# Antibody Fv swaps against a carrier domain-containing protein

The target is a carrier domain-containing protein from the Terrabacteria group: MTTINEDVFKIVAQVAKKKSEDLNLETRLAEDLMLKSMSKIELAALLENKFNITISNFEIRLPKNIKEIIELVQSKIK

The starting Fv, with heavy chain (HC) and light chain (LC) each numbered sequentially: VH: EVQLQQSGAELVRPGALVKLSCKASGFSITDRVMHWVKQRPEQGLEWIGWIYLPMDATIYDPRFRGKASITADTSSNTAYLQLSSLTSEDAAVYYCATTDTQTGSGIDYWGQGTTLTVSA VL: DIQMTQSPSSLFASLGGKVTITCKASQDIENELAWFQHKPGKGPRLLIHYASTLQPGIPSRFSGSGSGRDYSFSISNLEPEDIATYYCLQYEDGYTFGGGTKLEIK

Predicted complex (target, then binder):
Amino acid sequence: MTTINEDVFKIVAQVAKKKSEDLNLETRLAEDLMLKSMSKIELAALLENKFNITISNFEIRLPKNIKEIIELVQSKIK
Amino acid sequence: EVQLQQSGAELVRPGALVKLSCKASGFSITDRVMHWVKQRPEQGLEWIGWIYLPMDATIYDPRFRGKASITADTSSNTAYLQLSSLTSEDAAVYYCATTDTQTGSGIDYWGQGTTLTVSA
Amino acid sequence: DIQMTQSPSSLFASLGGKVTITCKASQDIENELAWFQHKPGKGPRLLIHYASTLQPGIPSRFSGSGSGRDYSFSISNLEPEDIATYYCLQYEDGYTFGGGTKLEIK
Repeated sequence: MTTINEDVFKIVAQVAKKKSEDLNLETRLAEDLMLKSMSKIELAALLENKFNITISNFEIRLPKNIKEIIELVQSKIK
Repeated sequence: EVQLQQSGAELVRPGALVKLSCKASGFSITDRVMHWVKQRPEQGLEWIGWIYLPMDATIYDPRFRGKASITADTSSNTAYLQLSSLTSEDAAVYYCATTDTQTGSGIDYWGQGTTLTVSA
Repeated sequence: DIQMTQSPSSLFASLGGKVTITCKASQDIENELAWFQHKPGKGPRLLIHYASTLQPGIPSRFSGSGSGRDYSFSISNLEPEDIATYYCLQYEDGYTFGGGTKLEIK
């Protein structure tokens, strides 16, 4: 069983077309990974499917780095 | 039906503090983003900030930090805008508005506005 | 901070005619742009979101288009009730209104 952090890193890496080992908690979605709105919609869909949660179009835009994505996911699982 | 009912017009003195209210009906303020917007006739619409209760988040445009404070009371389904240290530049119509988080469609429903007048 | 430049600031047009208003963003906003109608004494009315999607109940004579940084809004078959000020809003990062366009009909 993988951790929430490990799963989020893999999903972000997949969307950003990067290796998960090249990412860290401070990696910024816009400035470092250049993720656009359509990529964030894809990110939300992958996270929803992985964790069986619901992330709105508004909510996926709030996190600025990977740590904040993890916090969003954790807030939805509880 | 989604409705936002704002408090009545205010006449206040310079340096004072005012708290404007926005009562929502037809939805819970825990289900939508609540915005505040300032409108001066010559200067158009200015976004002040929003509150989003599910994530306990409040965000302000930098021009309104230290001026505006946005809060909400879930028991009365009401959002509030507090403005401090009032000057003539704060005289405006203030709108509350909402965004449906499922559609993410900008700002879809608006209150009727509250006129704030700052007397000399 | 995303800046929005709306043009023109005012328009005069004839009933039954067509007008076009533009908004230019300081960076790519990926169609996260809305258009509003604002009449005195009332709250603004959302007409279009995501650059081109009409809100339910909005007549099809209102339209929007554009992408990237450049967006347009048009009203065809102008009616007297269209006298208003129109605003764009970007919501890709934060919220920024254009300066507005006051439409008057002769």

All structures and outcomes here are model predictions, not experimental measurements.

## HC S105→L and LC E92→Q

The first candidate combines HC S105→L with LC E92→Q, and computed binding goes up. In CDR-H3, serine has no lasting contact, whereas leucine lies against target N57, F58 and R61, plausibly burying nonpolar surface. In CDR-L3, Q92 only brushes target S37 and R61, and elsewhere LC E30 loses its packing against S37. Leucine is the likelier contributor, though neither swap is tested alone. This becomes the template, the design that further swaps build on.

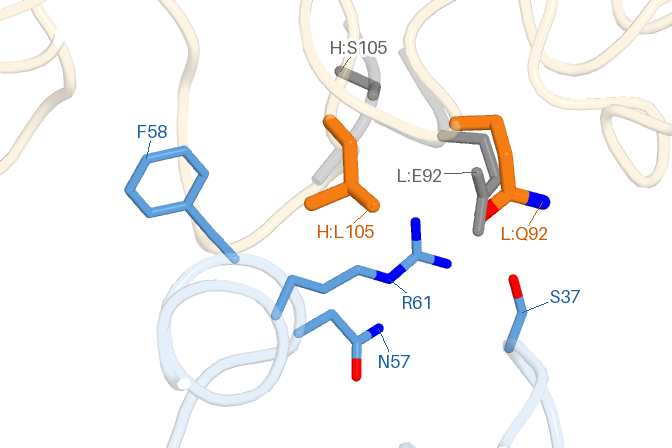
HC S105→L and LC E92→Q near target S37, N57, F58 and R61, with old side chains gray, new ones orange and target residues blue. The close-ups each come from a single predicted structure, whose polar contacts are dashed; the description keeps to bonds found in a majority of the models.

## HC M55→Y, LC E32→Q and LC Q92→I

Together, HC M55→Y, LC E32→Q and LC Q92→I are expected to hurt. Tyrosine keeps methionine's contacts with target E59, L62 and L72, and I92 stays peripheral. In CDR-L1, neutral Q32 hydrogen-bonds to target S37 and R61 but gives up the R61 salt bridge. That loss may matter, even though LC D28 gains a bridge to target K36. The template stays.

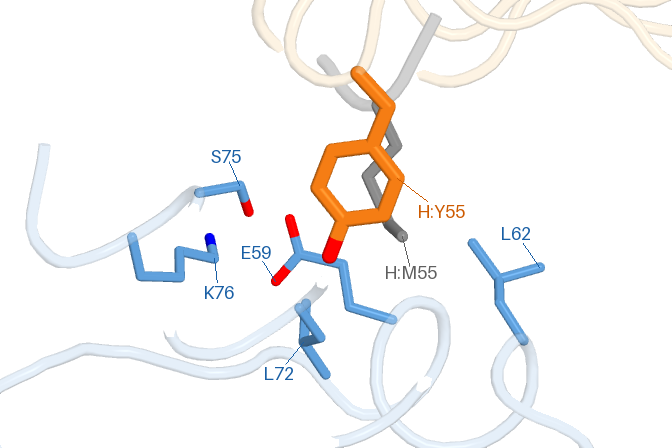
HC M55→Y beside target E59, L62 and L72.

## HC V33→I and HC T101→N

With HC V33→I and T101→N, computed binding goes down. Both original residues, in CDR-H1 and CDR-H3, rest against target F58, and the candidate has no reliable docked position. Larger side chains may crowd that ring, but the pair cannot tell us which is responsible. Neither is kept.

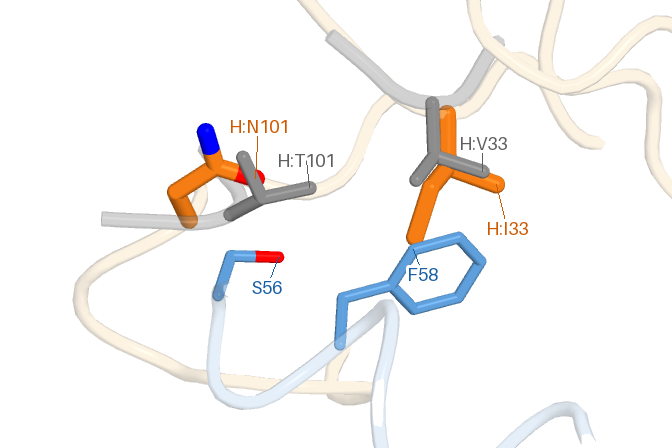
HC V33→I and T101→N with target S56 and F58.

## LC Y95→R

The single swap LC Y95→R lowers computed binding and is dropped. Tyrosine and arginine both just graze target F58 from CDR-L3, so the contacts do not explain the loss. A charge may be less comfortable than a ring at the edge of this hydrophobic site.

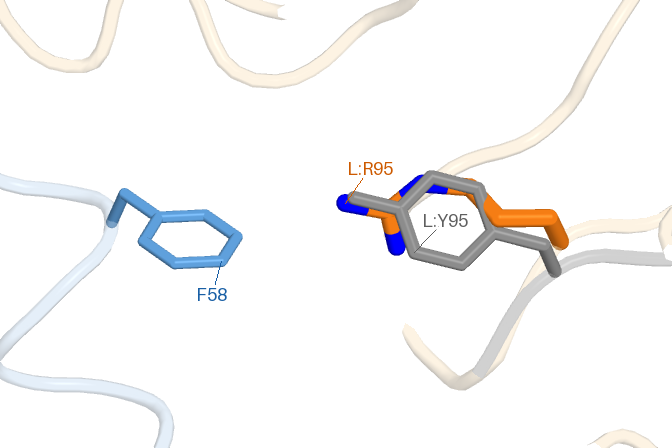
LC Y95→R near target F58.

## HC Q102→K and LC E30→K

Introducing lysines through HC Q102→K and LC E30→K is expected to hurt. Q102 only skims target S56, but E30 lies against target K36 and hydrogen-bonds to S37, including its backbone. The candidate's placement is uncertain. Lysine at LC 30 cannot accept those bonds and could repel K36, making it the stronger suspect. The template is unchanged.

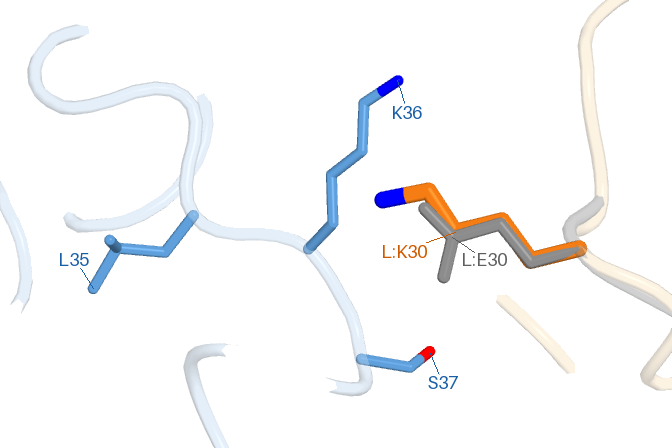
LC E30→K, laid onto the template's pose, with target L35, K36 and S37.

## HC V33→I

On its own, HC V33→I sends computed binding sharply down. Valine contacts target F58, yet one extra carbon leaves the model unable to dock the Fv reliably. I infer a tight fit around the ring. This swap could also account for the earlier loss alongside HC T101→N. Valine stays.

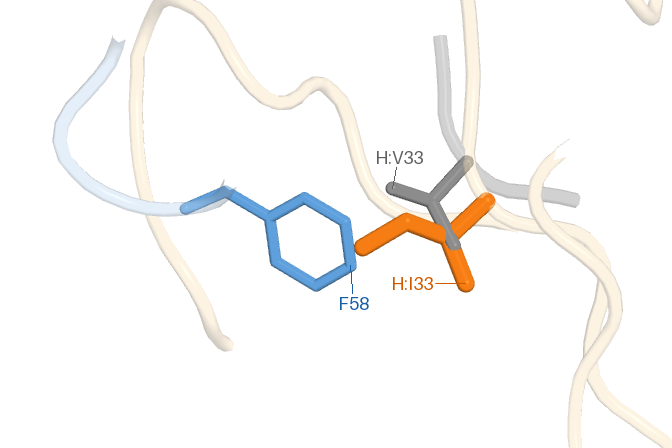
HC V33→I against target F58.

## HC M55→H, LC Q92→E and LC Y95→R

A candidate with HC M55→H, LC Q92→E and LC Y95→R is expected to hurt badly. No dependable complex emerges. In CDR-H2, methionine covers target E59, L62 and L72, a largely greasy surface that may suit polar histidine poorly. Both LC positions are marginal contacts, but Y95→R is already unfavorable alone, so the blame cannot be assigned. All three are discarded.

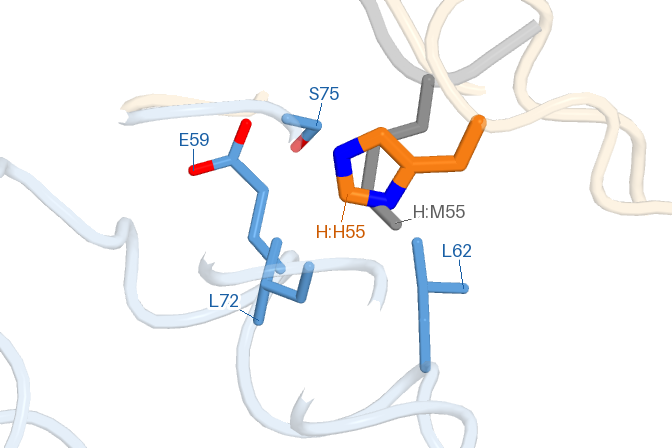
HC M55→H with target E59, L62 and L72.

## HC D100→E and HC G106→T

Computed binding after HC D100→E and G106→T goes up. Neither CDR-H3 position holds a steady target contact, before or after, but their neighbors gain some. HC T101 forms a backbone-to-backbone hydrogen bond with target F58, while HC Q102 settles against target S56 and bonds through its backbone to N57. The swaps probably reshape or steady the loop, and both enter the template.

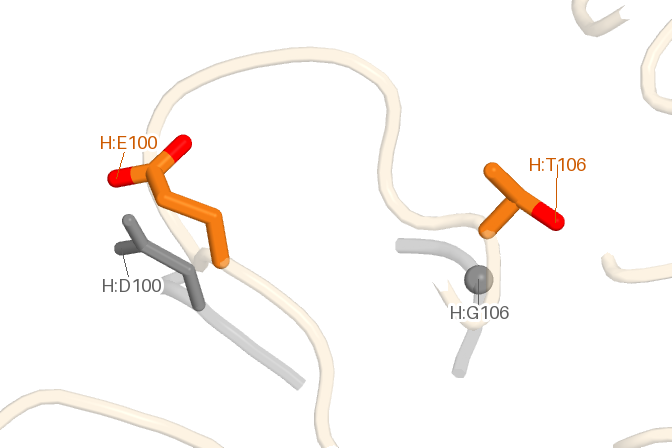
HC D100→E and G106→T, with no target residue close enough to draw.

## HC P54→D and HC L105→R

Pairing HC P54→D with L105→R brings a large drop in computed binding. Proline in CDR-H2 lightly touches target E59; aspartate gains a salt bridge to target K76 but sits near E59's negative charge. Arginine retains leucine's contacts while approaching the positive target R61. The newly gained HC T101 and Q102 contacts also vanish. Repulsion and a disturbed loop could both contribute, and the template stands.

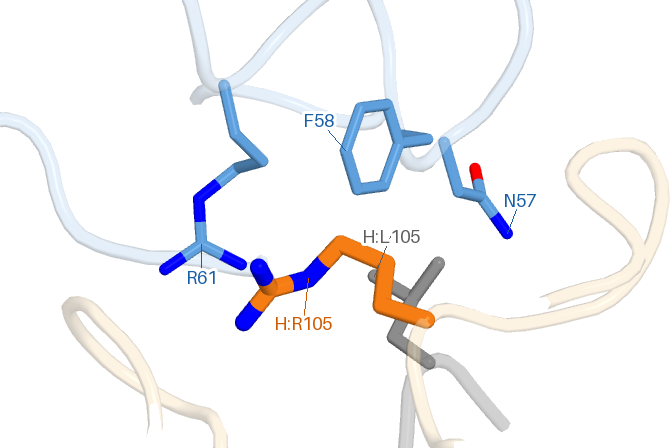
HC L105→R among target N57, F58 and R61.

## HC Y52→H, HC T103→L and HC L105→V

The combination of HC Y52→H, T103→L and L105→V is expected to hurt severely. Y52 in CDR-H2 lies against target F58 and E59 and hydrogen-bonds to E59, L105 also meets F58, and T103 has no stable contact. Shortening two side chains around the same ring may be why the candidate cannot be placed with confidence. None carries forward.

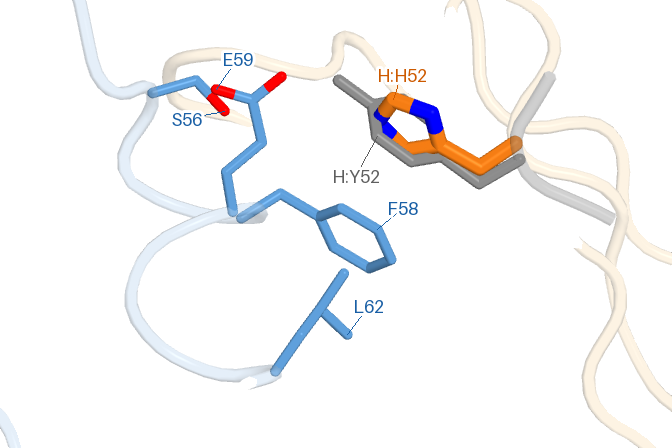
HC Y52→H, laid onto the template's pose, with target F58, E59 and L62.

## HC S28→T and HC L105→I

With HC S28→T and L105→I, computed binding falls steeply. Position 28 in CDR-H1 makes no steady contact either way, and isoleucine touches the same target residues as leucine. However, HC T101 loses its packing and backbone bond with target F58, and HC T103 replaces Q102 against target S56. Branching next to the backbone may shift CDR-H3. The pair is set aside.

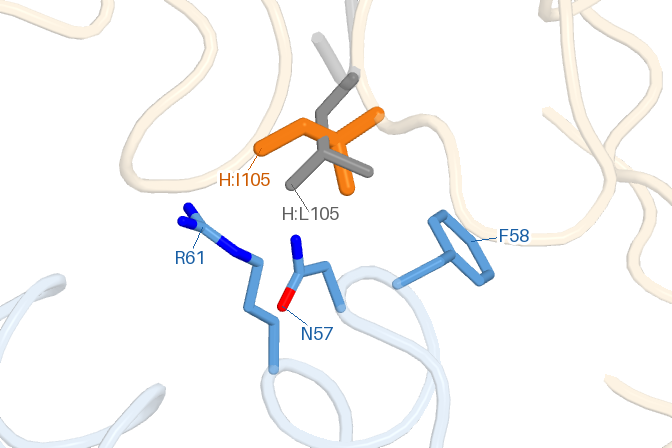
HC L105→I with target N57, F58 and R61.

## HC G104→R

The lone swap HC G104→R is expected to help. Neither glycine nor arginine makes a lasting target contact, but HC Q102 moves its packing from target S56 to N57. Replacing a flexible glycine may favor a better CDR-H3 conformation, though the contacts give only this indirect clue. R104 joins the template.

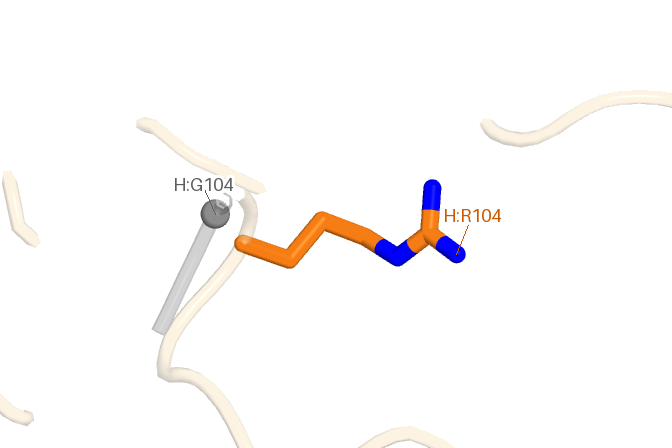
HC G104→R, with no target residue close enough to draw.

## HC A57→K, HC T99→S and LC E32→D

Taken together, HC A57→K, HC T99→S and LC E32→D raise computed binding. In CDR-H2, lysine just reaches target L62, while HC 99 remains without steady contact. The shorter LC D32 gives up the hydrogen bond to target S37 but keeps the R61 salt bridge. LC D28 gains a bridge to target K36, and the LC Y91 backbone bonds to R61. The LC may be seating better, though no swap can take sole credit. This is the new template.

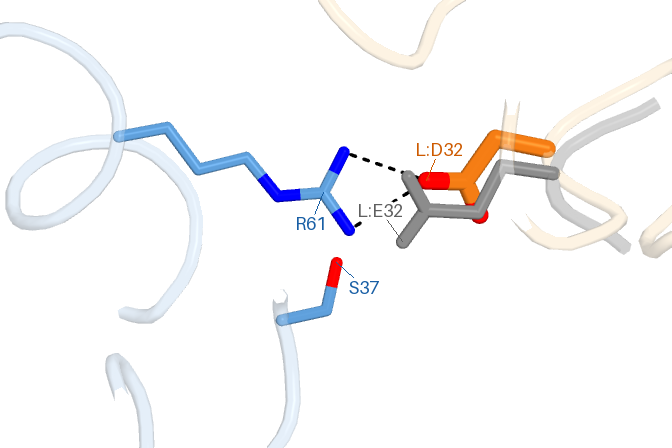
LC E32→D with target S37 and R61.

## HC Y52→K and HC L105→M

Swapping in HC Y52→K and L105→M takes computed binding far down, with no trustworthy docking. Lysine might seem a good partner for target E59, but it removes the aromatic ring beside F58. Methionine also changes the shape facing F58, so the effects cannot be separated. The template holds.

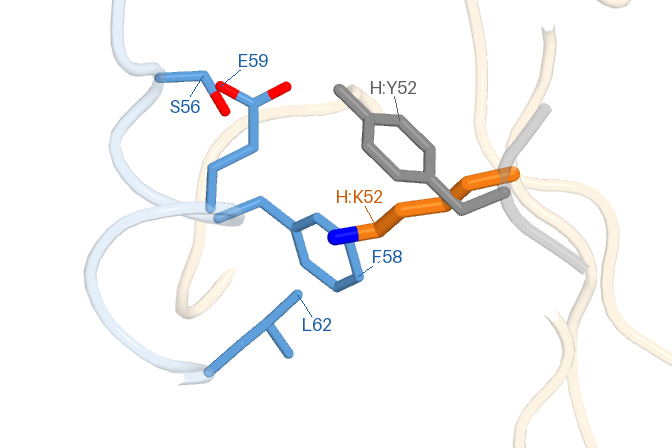
HC Y52→K, laid onto the template's pose, with target F58, E59 and L62.

## HC L53→A and HC K57→E

The CDR-H2 pair HC L53→A and K57→E is expected to hurt greatly. L53 has no steady target contact and K57 merely brushes target L62, so direct contacts do not explain why the docking becomes uncertain. Lost support for the loop or the charge reversal could be responsible. Both are rejected.

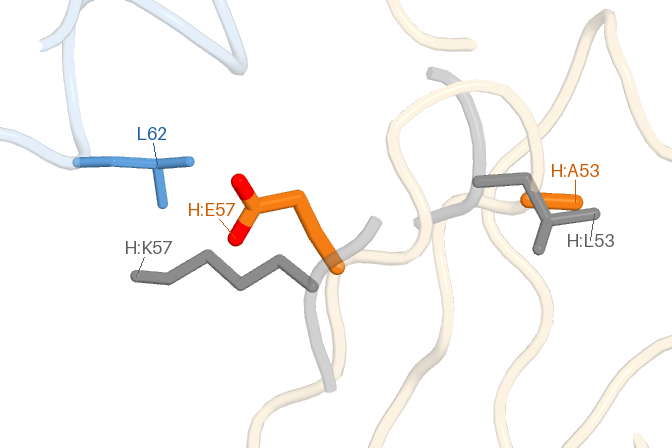
HC L53→A and K57→E, laid onto the template's pose, near target L62.

## HC Y52→L

By itself, HC Y52→L makes computed binding plunge, and the complex is no longer well defined. Leucine is hydrophobic but offers neither tyrosine's flat ring against target F58 nor its hydroxyl for E59. Histidine and lysine also lack that combination of reach and shape, consistent with their candidates' losses. Tyrosine stays.

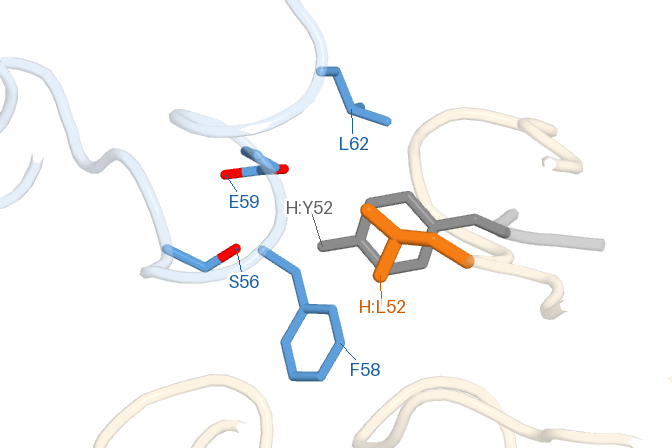
HC Y52→L with target F58, E59 and L62.

## HC T101→V, HC L105→S and LC Q92→E

With HC T101→V, HC L105→S and LC Q92→E, computed binding goes down heavily. Valine keeps the backbone bonds to target N57 and F58 but loses the bond to S56. Serine only grazes target F58 and R61, and LC 92 stays peripheral. HC Q102 loses its hold on target N57, although HC T103 gains a backbone bond there. Two swaps undo the first candidate's changes, and the lost leucine packing is a plausible cause. The template is retained.

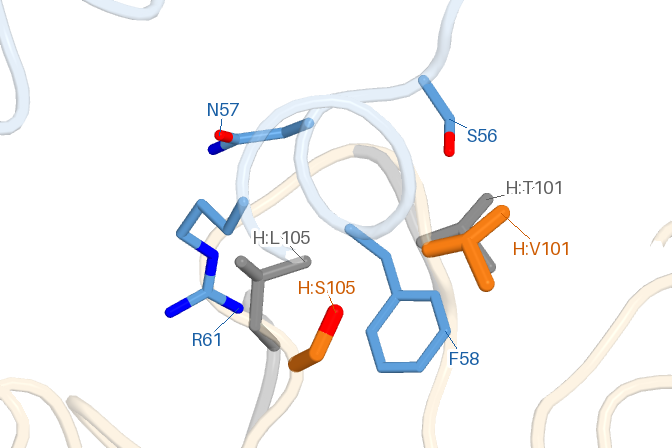
HC T101→V and L105→S with target S56, N57, F58 and R61.

## The resulting design

The best design carries HC A57→K, T99→S, D100→E, G104→R, S105→L and G106→T, plus LC E32→D and E92→Q. Its computed binding is far above the start's, and its interface is confidently predicted.

Its sequence: VH: EVQLQQSGAELVRPGALVKLSCKASGFSITDRVMHWVKQRPEQGLEWIGWIYLPMDKTIYDPRFRGKASITADTSSNTAYLQLSSLTSEDAAVYYCATSETQTRLTIDYWGQGTTLTVSA VL: DIQMTQSPSSLFASLGGKVTITCKASQDIENDLAWFQHKPGKGPRLLIHYASTLQPGIPSRFSGSGSGRDYSFSISNLEPEDIATYYCLQYQDGYTFGGGTKLEIK

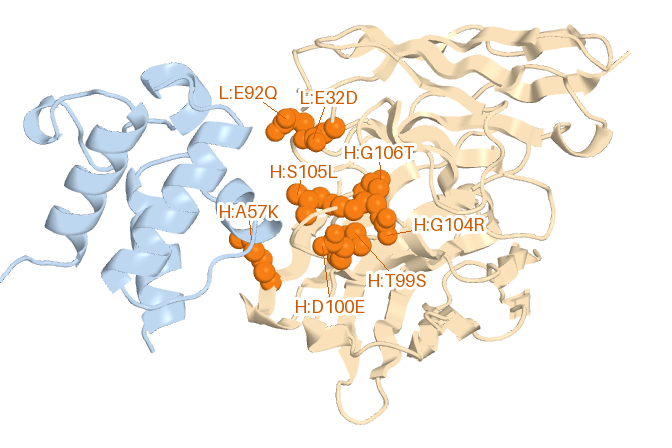
The whole final complex, with the target pale blue, the binder pale orange and side chains that differ from the start as orange spheres.

## What this target wants

The predictions favor a close-fitting enclosure for target F58, made by HC V33, W50, Y52, T101 and L105. The firmest evidence is for a small valine at HC 33 and for tyrosine at HC 52, which also bonds to target E59. Leucine appears best at HC 105, although every alternative comes with other swaps. HC W50 and M55 supply hydrophobic cover for target L62, with M55 extending to L72.

Around this core, the models favor a CDR-H3 that presents HC T101 and Q102 for hydrogen bonding along target S56 to F58. Non-contacting residues such as HC R104 seem to help position it. The LC supplies acidic partners: D28 for target K36, D32 for R61 and D93 for K64, with E30 bonding to S37.

The predictions argue against extra bulk at HC 33, losing the tyrosine at HC 52, arginine at LC 95 and, less certainly, removing CDR-L1's negative charges or placing like charges beside target K36, E59 or R61.